Student: The target is a bacterial RES domain-containing protein.

Target sequence: MTRVYRILRRPYAKRPLDGEGAYRFGGRWSSPGIRLAYTAEHLSLAIVEYFVHLDPDHPPMDLVVVMADIPDDVPRVSITPRQLPKNWRQVPAPPALAGIGNEFVRSGRRAIVVVPSVLAPTECNWLINPRHSAFEKIRVHPARAFQYDSRFFR

Starting minibinder: SLEEALERAKEQIAKAKEAAEAGNNEKQRRKAKKALHKFLDALGEFEEIVLELKEKGLVDRRVRRMMEEIDELIRIANRVKKKFGIEI

The predicted pose of the binder on its target:
Amino acid sequence: MTRVYRILRRPYAKRPLDGEGAYRFGGRWSSPGIRLAYTAEHLSLAIVEYFVHLDPDHPPMDLVVVMADIPDDVPRVSITPRQLPKNWRQVPAPPALAGIGNEFVRSGRRAIVVVPSVLAPTECNWLINPRHSAFEKIRVHPARAFQYDSRFFR
Amino acid sequence: SLEEALERAKEQIAKAKEAAEAGNNEKQRRKAKKALHKFLDALGEFEEIVLELKEKGLVDRRVRRMMEEIDELIRIANRVKKKFGIEI
């Protein structure tokens, strides 16, 4: 059993792992039109990953955190930094990274691809295909209100 | 209101689009990024109201047209994101 974390805006809390955000906007590991839910293996990782993308002058006031429990029998594949292009930590992401997530979803073989985090490369993001049959095994807990400590914005 | 959130979303996409048309440099990239964040704020407000209307069964033709306008704004946002290499 592995617990994962996602920070999101309140309107998306009812279906927090449905991949709608990535479907609309894409992400580091997927293009627009691909449903993929981005989670972090630690709450602190989720906090810092969300923080680097927000506008510090206008932080969102409606953030929530969602926890999910992933049973060990949910099929997954892991990708190590050695399997990635040398510039995989580049910002903006090299296009090859989106290719990886796109192919992962299209293949449909696994429910989860575990990838290294750009910000903390010894830690991982868990990318979940919500359309995989094993997705129903994932236990999603009710969202809880989240607010950044004010010292993040000084 | 729903209409106010949509109008703010339109305004911010217009600013992001203007920045993209003005040039591909760091100054315009920062302008576009700021506008895209404000667009996301307006989008969040819009989506919250739509969620409330869906729960009450009050999504009518007018609301659906505004949702379609939002979808077009998202497509424009994605073109601007791609042009400047902006993440989120």
């Amino acid at each position: 059993m592995t617990r994962v974390y996602r920070i999101l805006r309140r309107p998306y809390a009812k279906r927090p792992l449905d991949g709608e955000g990535a479907y609309r906007f894409g992400g580091r590991w997927s293009s627009p039109g691909i449903r993929l839910a981005y989670t972090a293996e630690h709450l602190s990782l989720a906090i810092v990953e969300y923080f680097v993308h927000l506008d510090p002058d206008h932080p969102p006031m409606d953030l929530v955190v969602v926890m999910a429990d992933i049973p060990d029998d949910v099929p997954r594949v892991s990708i190590t930094p050695r399997q990635l292009p040398k510039n995989w930590r580049q910002v903006p992401a090299p296009p090859a990274l989106a290719g990886i997530g796109n192919e992962f979803v299209r293949s449909g073989r696994r429910a989860i691809v575990v990838v290294p985090s750009v910000l903390a490369p010894t830690e991982c993001n868990w990318l979940i295909n919500p359309r995989h049959s094993a997705f129903e095994k994932i236990r999603v807990h009710p969202a809880r209100a989240f607010q950044y400590d004010s010292r993040f914005f000084r | 209101s729903l209409e106010e959130a949509l109008e703010r979303a339109k305004e911010q996409i217009a600013k992001a689009k203007e920045a993209a048309e003005a040039g591909n440099n760091e100054k315009q990239r920062r302008k576009a990024k700021k506008a895209l964040h404000k667009f996301l704020d307006a989008l969040g407000e819009f989506e919250e109201i739509v969620l409330e209307l869906k729960e009450k069964g009050l999504v009518d033709r007018r609301v659906r047209r505004m949702m379609e306008e939002i979808d077009e704004l998202i497509r424009i946002a994605n073109r601007v994101k791609k042009k400047f290499g902006i993440e989120i």

Tutor: All the structures and outcomes here are computed predictions, untested by experiment.

Student: Binder K38, on helix 2, only grazes target H58. With K38L, would you call the candidate a stronger or weaker binder?

Tutor: Neither; it is predicted to be comparable, so the starting design remains our template. L38 rests against target H58, but binder K34 loses its salt bridges to target D55 and D57. Gain and loss may cancel.

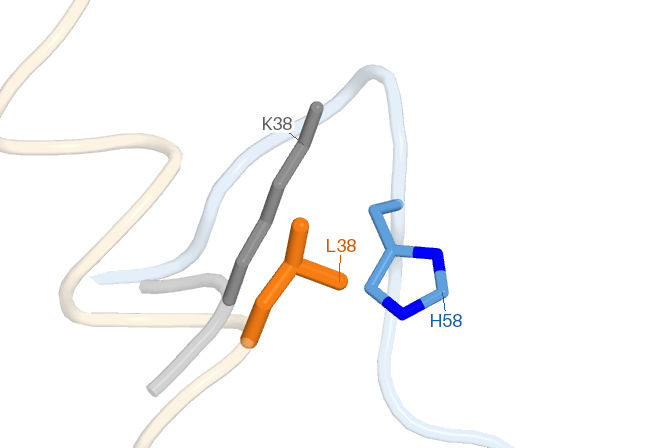
K38L beside target H58, with the old side chain gray, the new one orange and target residues blue. These views use one predicted model apiece and draw its polar contacts as dashes; some don't hold up in repeat predictions, and the text doesn't count them.

Student: I88, in the binder's terminal loop, brushes target H53. Would I88R hurt how it sticks?

Tutor: Yes, it's predicted to hurt. Arginine lies against target Y50 and H53, but binder K34 loses target D55, binder H37 loses target L54, and binder K81 loses its hydrogen bond to the target's F25 backbone. Accommodating it seems to unsettle other contacts.

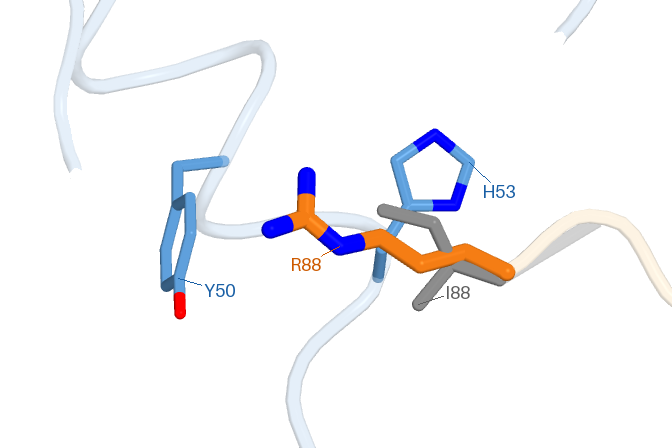
I88R with target Y50 and H53.

Student: On helix 2, binder H37 hydrogen-bonds to the target's H53 backbone and touches its L54 and D55. How does H37Q compare with the template?

Tutor: It probably underperforms. Glutamine keeps only the D55 contact. Although it can form hydrogen bonds, it may lack the shape that lets the ring reach all these partners.

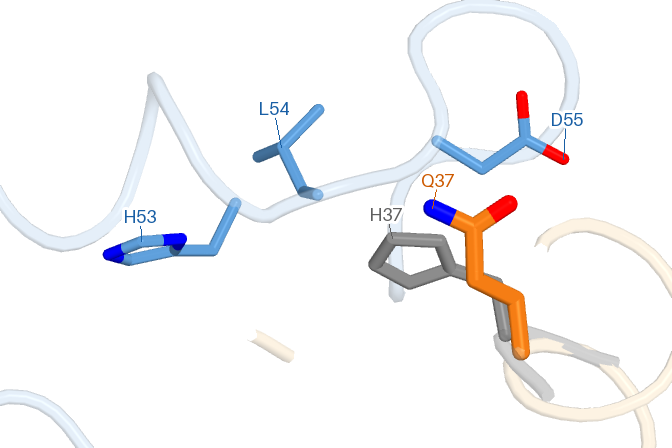
H37Q with target H53, L54 and D55.

Student: Binder I74, on helix 3, sits against target R24 and F25. Does I74Y favour or disfavour binding?

Tutor: It is predicted to disfavour binding. Tyrosine touches the same residues, but target R24 trades its salt bridge with binder E47 for one with binder D71. The larger ring may displace the arginine.

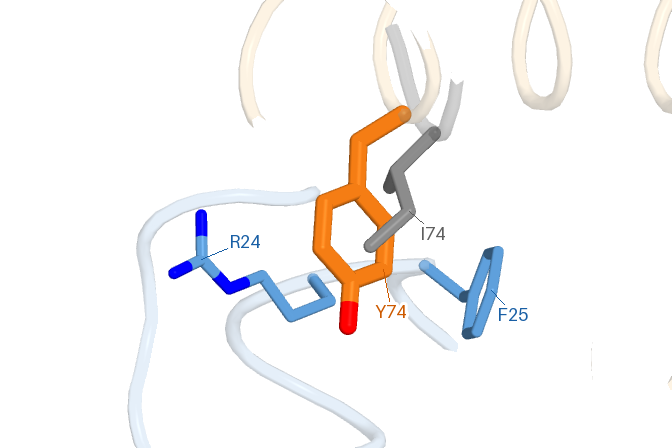
I74Y with target R24 and F25.

Student: Back at binder I88, with its faint touch on target H53, is binding preserved with I88K?

Tutor: No, predicted binding is reduced. Lysine leans on H53, and binder K81 again loses its bond to the target backbone. Both long, positive replacements share that loss, which may explain their cost.

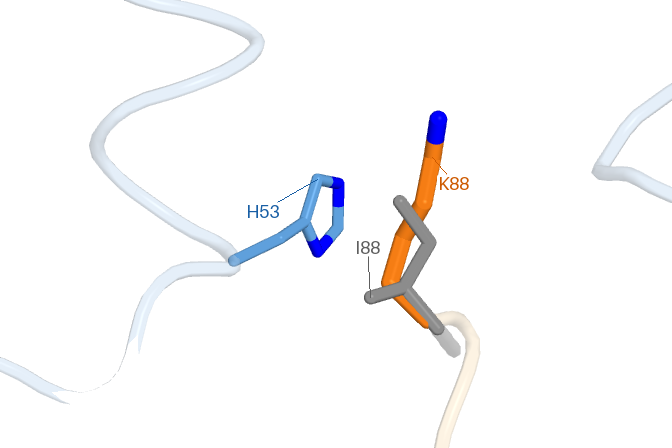
I88K with target H53.

Student: Binder E47, on helix 2, contacts target Y12 and forms a salt bridge with target R24. Would E47M make a stronger or weaker binder?

Tutor: Weaker, by prediction. Methionine hardly reaches R24, the Y12 contact goes, and binder K34 loses target D55. Binder D71 pairs with R24 instead, apparently without making up for the glutamate.

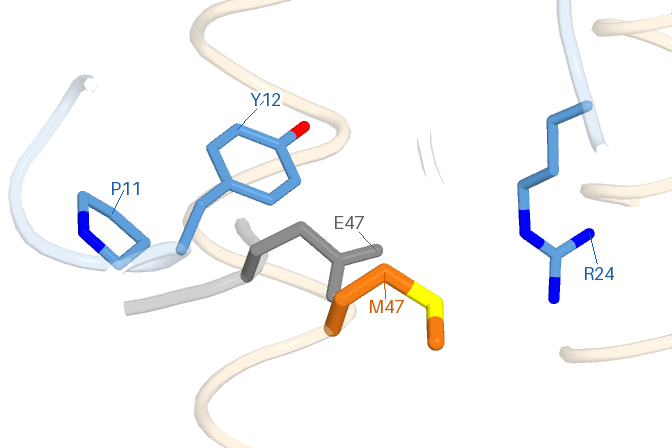
E47M with target P11, Y12 and R24.

Student: Binder L51, on helix 2, skims target P11 and K14. Would L51D hurt binding?

Tutor: No, it is expected to help, and this candidate becomes the template. Aspartate only brushes target R15, but a negative charge plausibly suits the target's K14 and R15. Binder I88 now meets target F25, while binder E87 touches and hydrogen-bonds to target H53, giving up the target's A93 backbone.

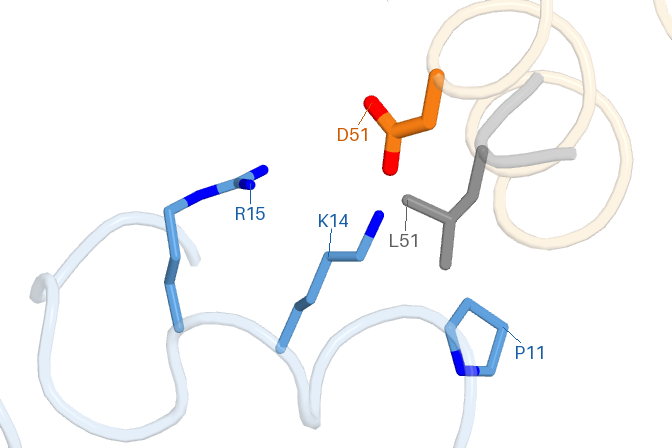
L51D with target P11, K14 and R15.

Student: Binder K81, on helix 3, hydrogen-bonds to the target's F25 backbone. Evaluate K81E against the new template.

Tutor: It probably underperforms by a wide margin. The candidate cannot be placed reliably on the target, so its contacts are unknown. One possible cause is that glutamate cannot donate a hydrogen bond to a backbone carbonyl as lysine can.

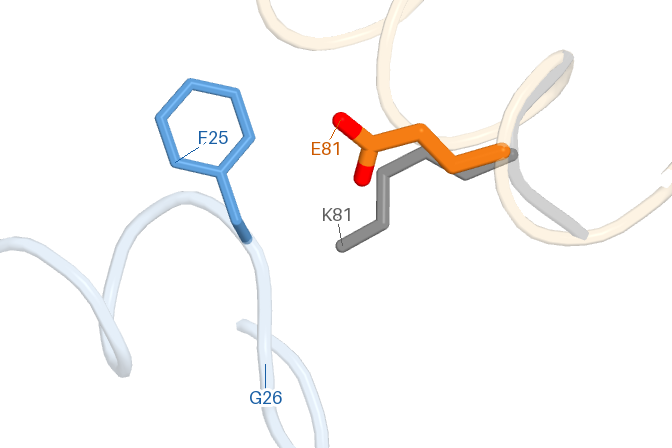
K81E laid onto the template's pose, with target F25 and G26.

Student: Binder H37 holds the target's H53 backbone, L54 and D55. Does H37N favour or disfavour binding?

Tutor: It disfavours modelled binding. Like glutamine, asparagine retains only D55. Amides of either length fall short, suggesting that the ring matters.

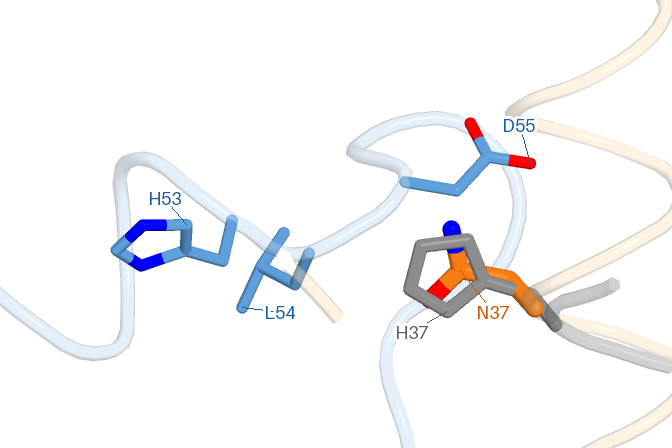
H37N with target H53, L54 and D55.

Student: Binder E11, on helix 1, has no lasting contact with the target. Is binding preserved with E11R?

Tutor: Yes, it is predicted to be essentially preserved, and the template stays. Arginine makes no stable contact either, which is probably why reversing the charge matters little.

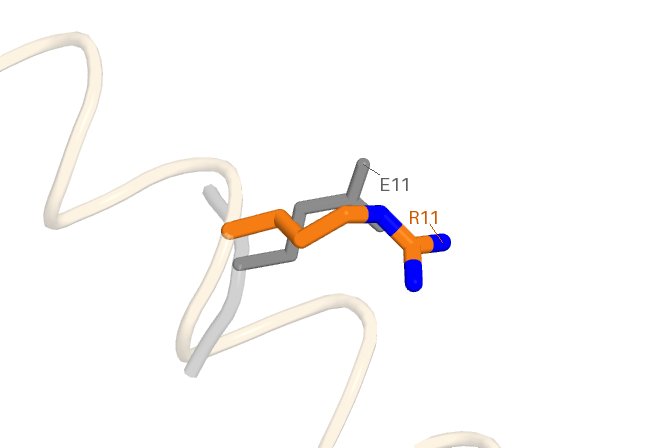
E11R, with no target residue near enough to draw.

Student: Returning to binder I74, against target R24 and F25, would I74W be stronger or weaker?

Tutor: Much weaker in the prediction. Tryptophan keeps both partners, but R24 again switches from binder E47 to D71. Target F25 gains binder A77 and K81 while losing binder F39 and L43. As with tyrosine, bulk seems to distort the fit, here more severely.

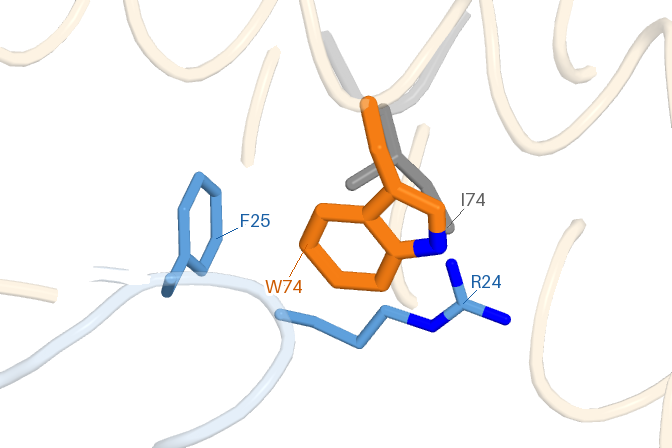
I74W with target R24 and F25.

Student: Binder L43, on helix 2, also lies against target F25. Would L43G hurt?

Tutor: Yes, it's predicted to hurt. Glycine loses F25 and scarcely meets target Y12. Removing the side chain may leave a gap and make the helix less stable.

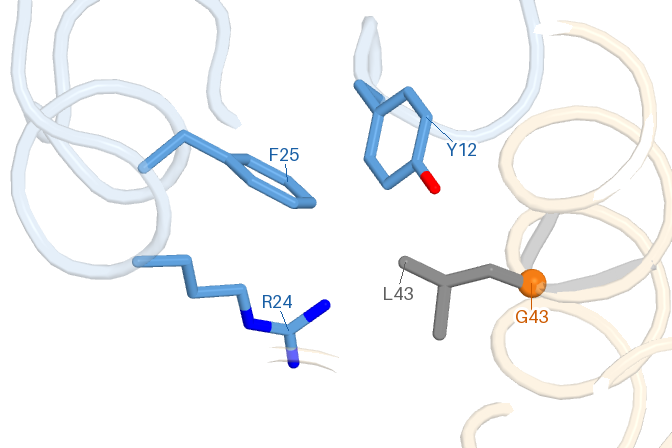
L43G with target Y12, R24 and F25.

Student: Binder N78, on helix 3, hydrogen-bonds to the target's R24 backbone and touches its F25. How does N78F compare with the template?

Tutor: It probably falls far below it. Phenylalanine contacts target F25 and P32, and binder K81 settles against F25, but the hydrogen bond to R24 is gone. Extra nonpolar contact apparently cannot replace that polar anchor.

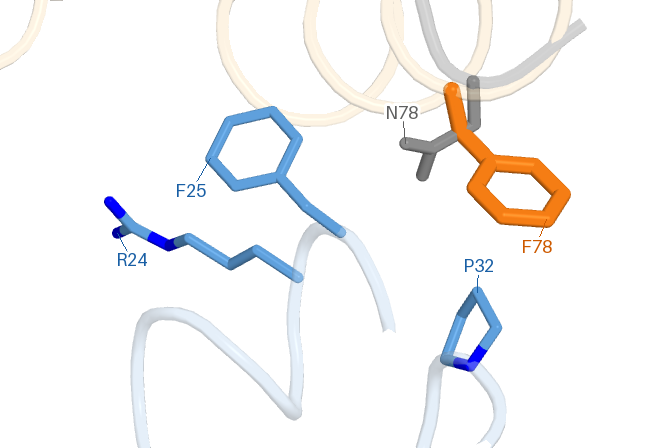
N78F with target R24, F25 and P32.

Student: Binder G44, on helix 2, is just within reach of target P11 and Y12. Comment on whether G44A favours binding.

Tutor: It is predicted to favour binding, and joins L51D in the template. Alanine nestles against target R9 and Y12; its methyl probably fills a small space and steadies the helix. Binder E47, D71 and E87 gain contacts with target Y12, R24 and P92 respectively, though the recently gained contacts of binder E87 with target H53 and binder I88 with target F25 go.

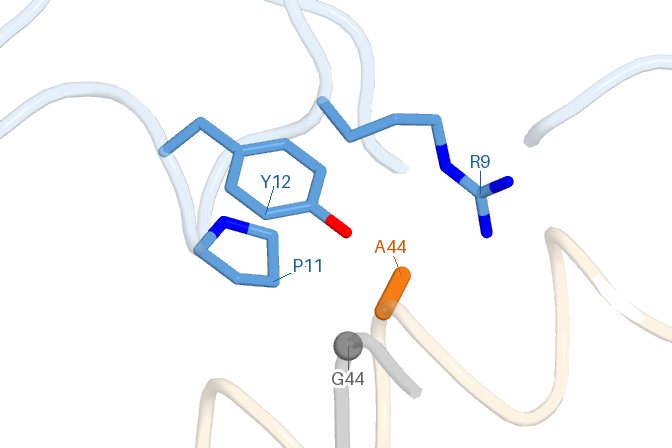
G44A with target R9, P11 and Y12.

Student: In this template, binder L43 still touches target F25. Is binding preserved with L43V?

Tutor: Yes, predicted binding is about the same, so the template keeps leucine. Valine only grazes target Y12 and R24. Both this position and binder F39 lose F25, and binder H37 loses its bond to target H53. The contacts don't explain the tolerance; perhaps valine supplies bulk that glycine lacks.

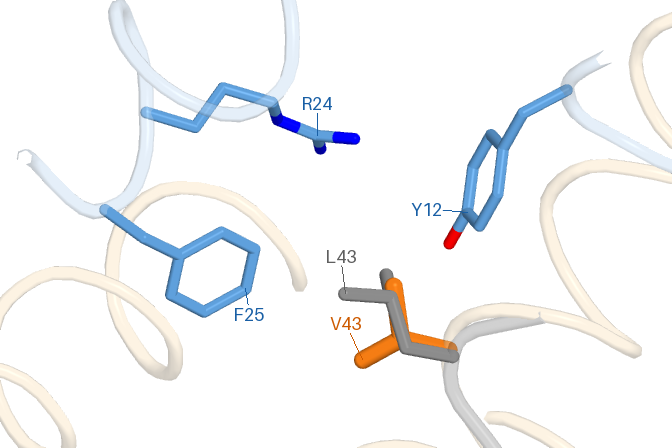
L43V with target Y12, R24 and F25.

Student: Binder L40, on helix 2, is another neighbour of target F25. Would L40W give a stronger or weaker binder?

Tutor: A far weaker one, as modelled. Tryptophan still touches F25 and no other contact changes, so the cause is unclear, though crowding is plausible.

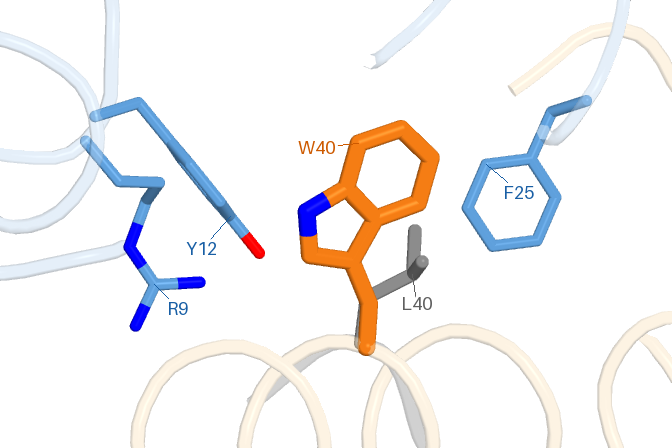
L40W with target R9, Y12 and F25.

Student: Binder D41, on helix 2, forms a salt bridge with target R9. Would D41N hurt how it sticks?

Tutor: No, little effect is expected, and the template is unchanged. Asparagine hydrogen-bonds to R9, so a neutral polar partner may suffice, even though binder D51 loses the salt bridge it makes to target R15 in the template.

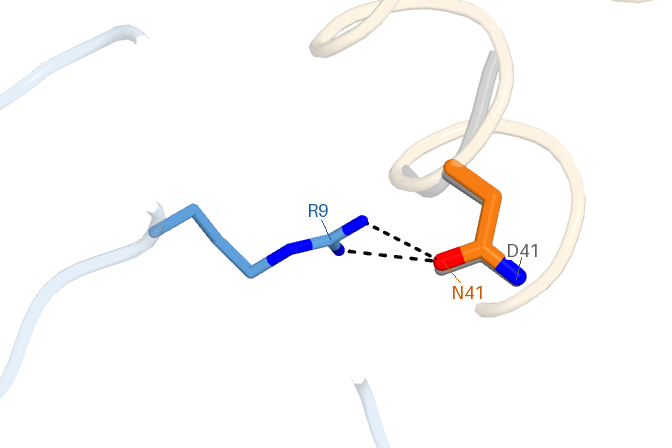
D41N with target R9.

Student: G85, in the binder's terminal loop, lightly touches target P92. Evaluate G85V against the template.

Tutor: It probably underperforms. Valine presses on P92, and binder E87 rests against target H53 but loses its backbone hydrogen bond there. Binder D71 also loses target R24. The loop may need glycine's flexibility.

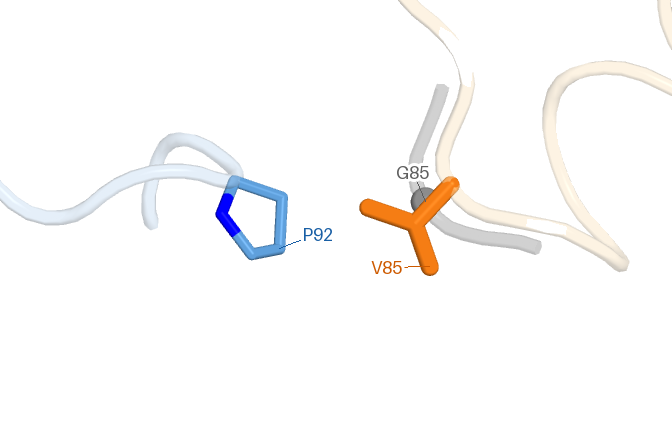
G85V with target P92.

Student: Which candidate is best overall?

Tutor: The one carrying G44A/L51D, predicted to be far better than the start, with a confidently modelled interface.

Its sequence: SLEEALERAKEQIAKAKEAAEAGNNEKQRRKAKKALHKFLDALAEFEEIVDELKEKGLVDRRVRRMMEEIDELIRIANRVKKKFGIEI

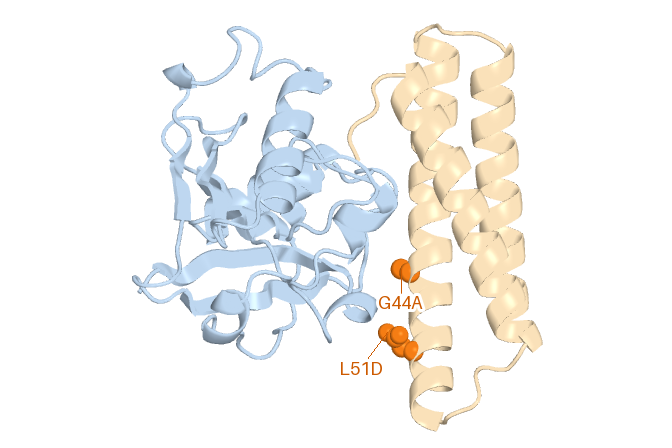
The final complex, with the target pale blue, the binder pale orange and the G44A/L51D side chains as orange spheres.

Student: What does this target want from a binder?

Tutor: The predictions favour a snug seat for target F25, built from binder F39, L40, L43, I74 and N78. Keep moderate aliphatic side chains at 40 and 74, leucine or valine at 43, and alanine at 44, against target R9 and Y12.

They also favour binder H37 and N78 for hydrogen bonds to the target backbone, and lysine over glutamate at 81, although its bond is absent from the final interface. Acidic binder residues suit the target's positive ones: E47 and D71 face R24, D51 faces R15, E55 faces K14, E87 faces R28, and D41 faces R9, where asparagine also serves.

On the binder, they argue against large aromatics at 40, 74 and 78, amides at 37, glycine at 43, methionine at 47, valine at 85 and positive side chains at 88. Touching more of the target tends not to help when it costs a well-placed polar contact.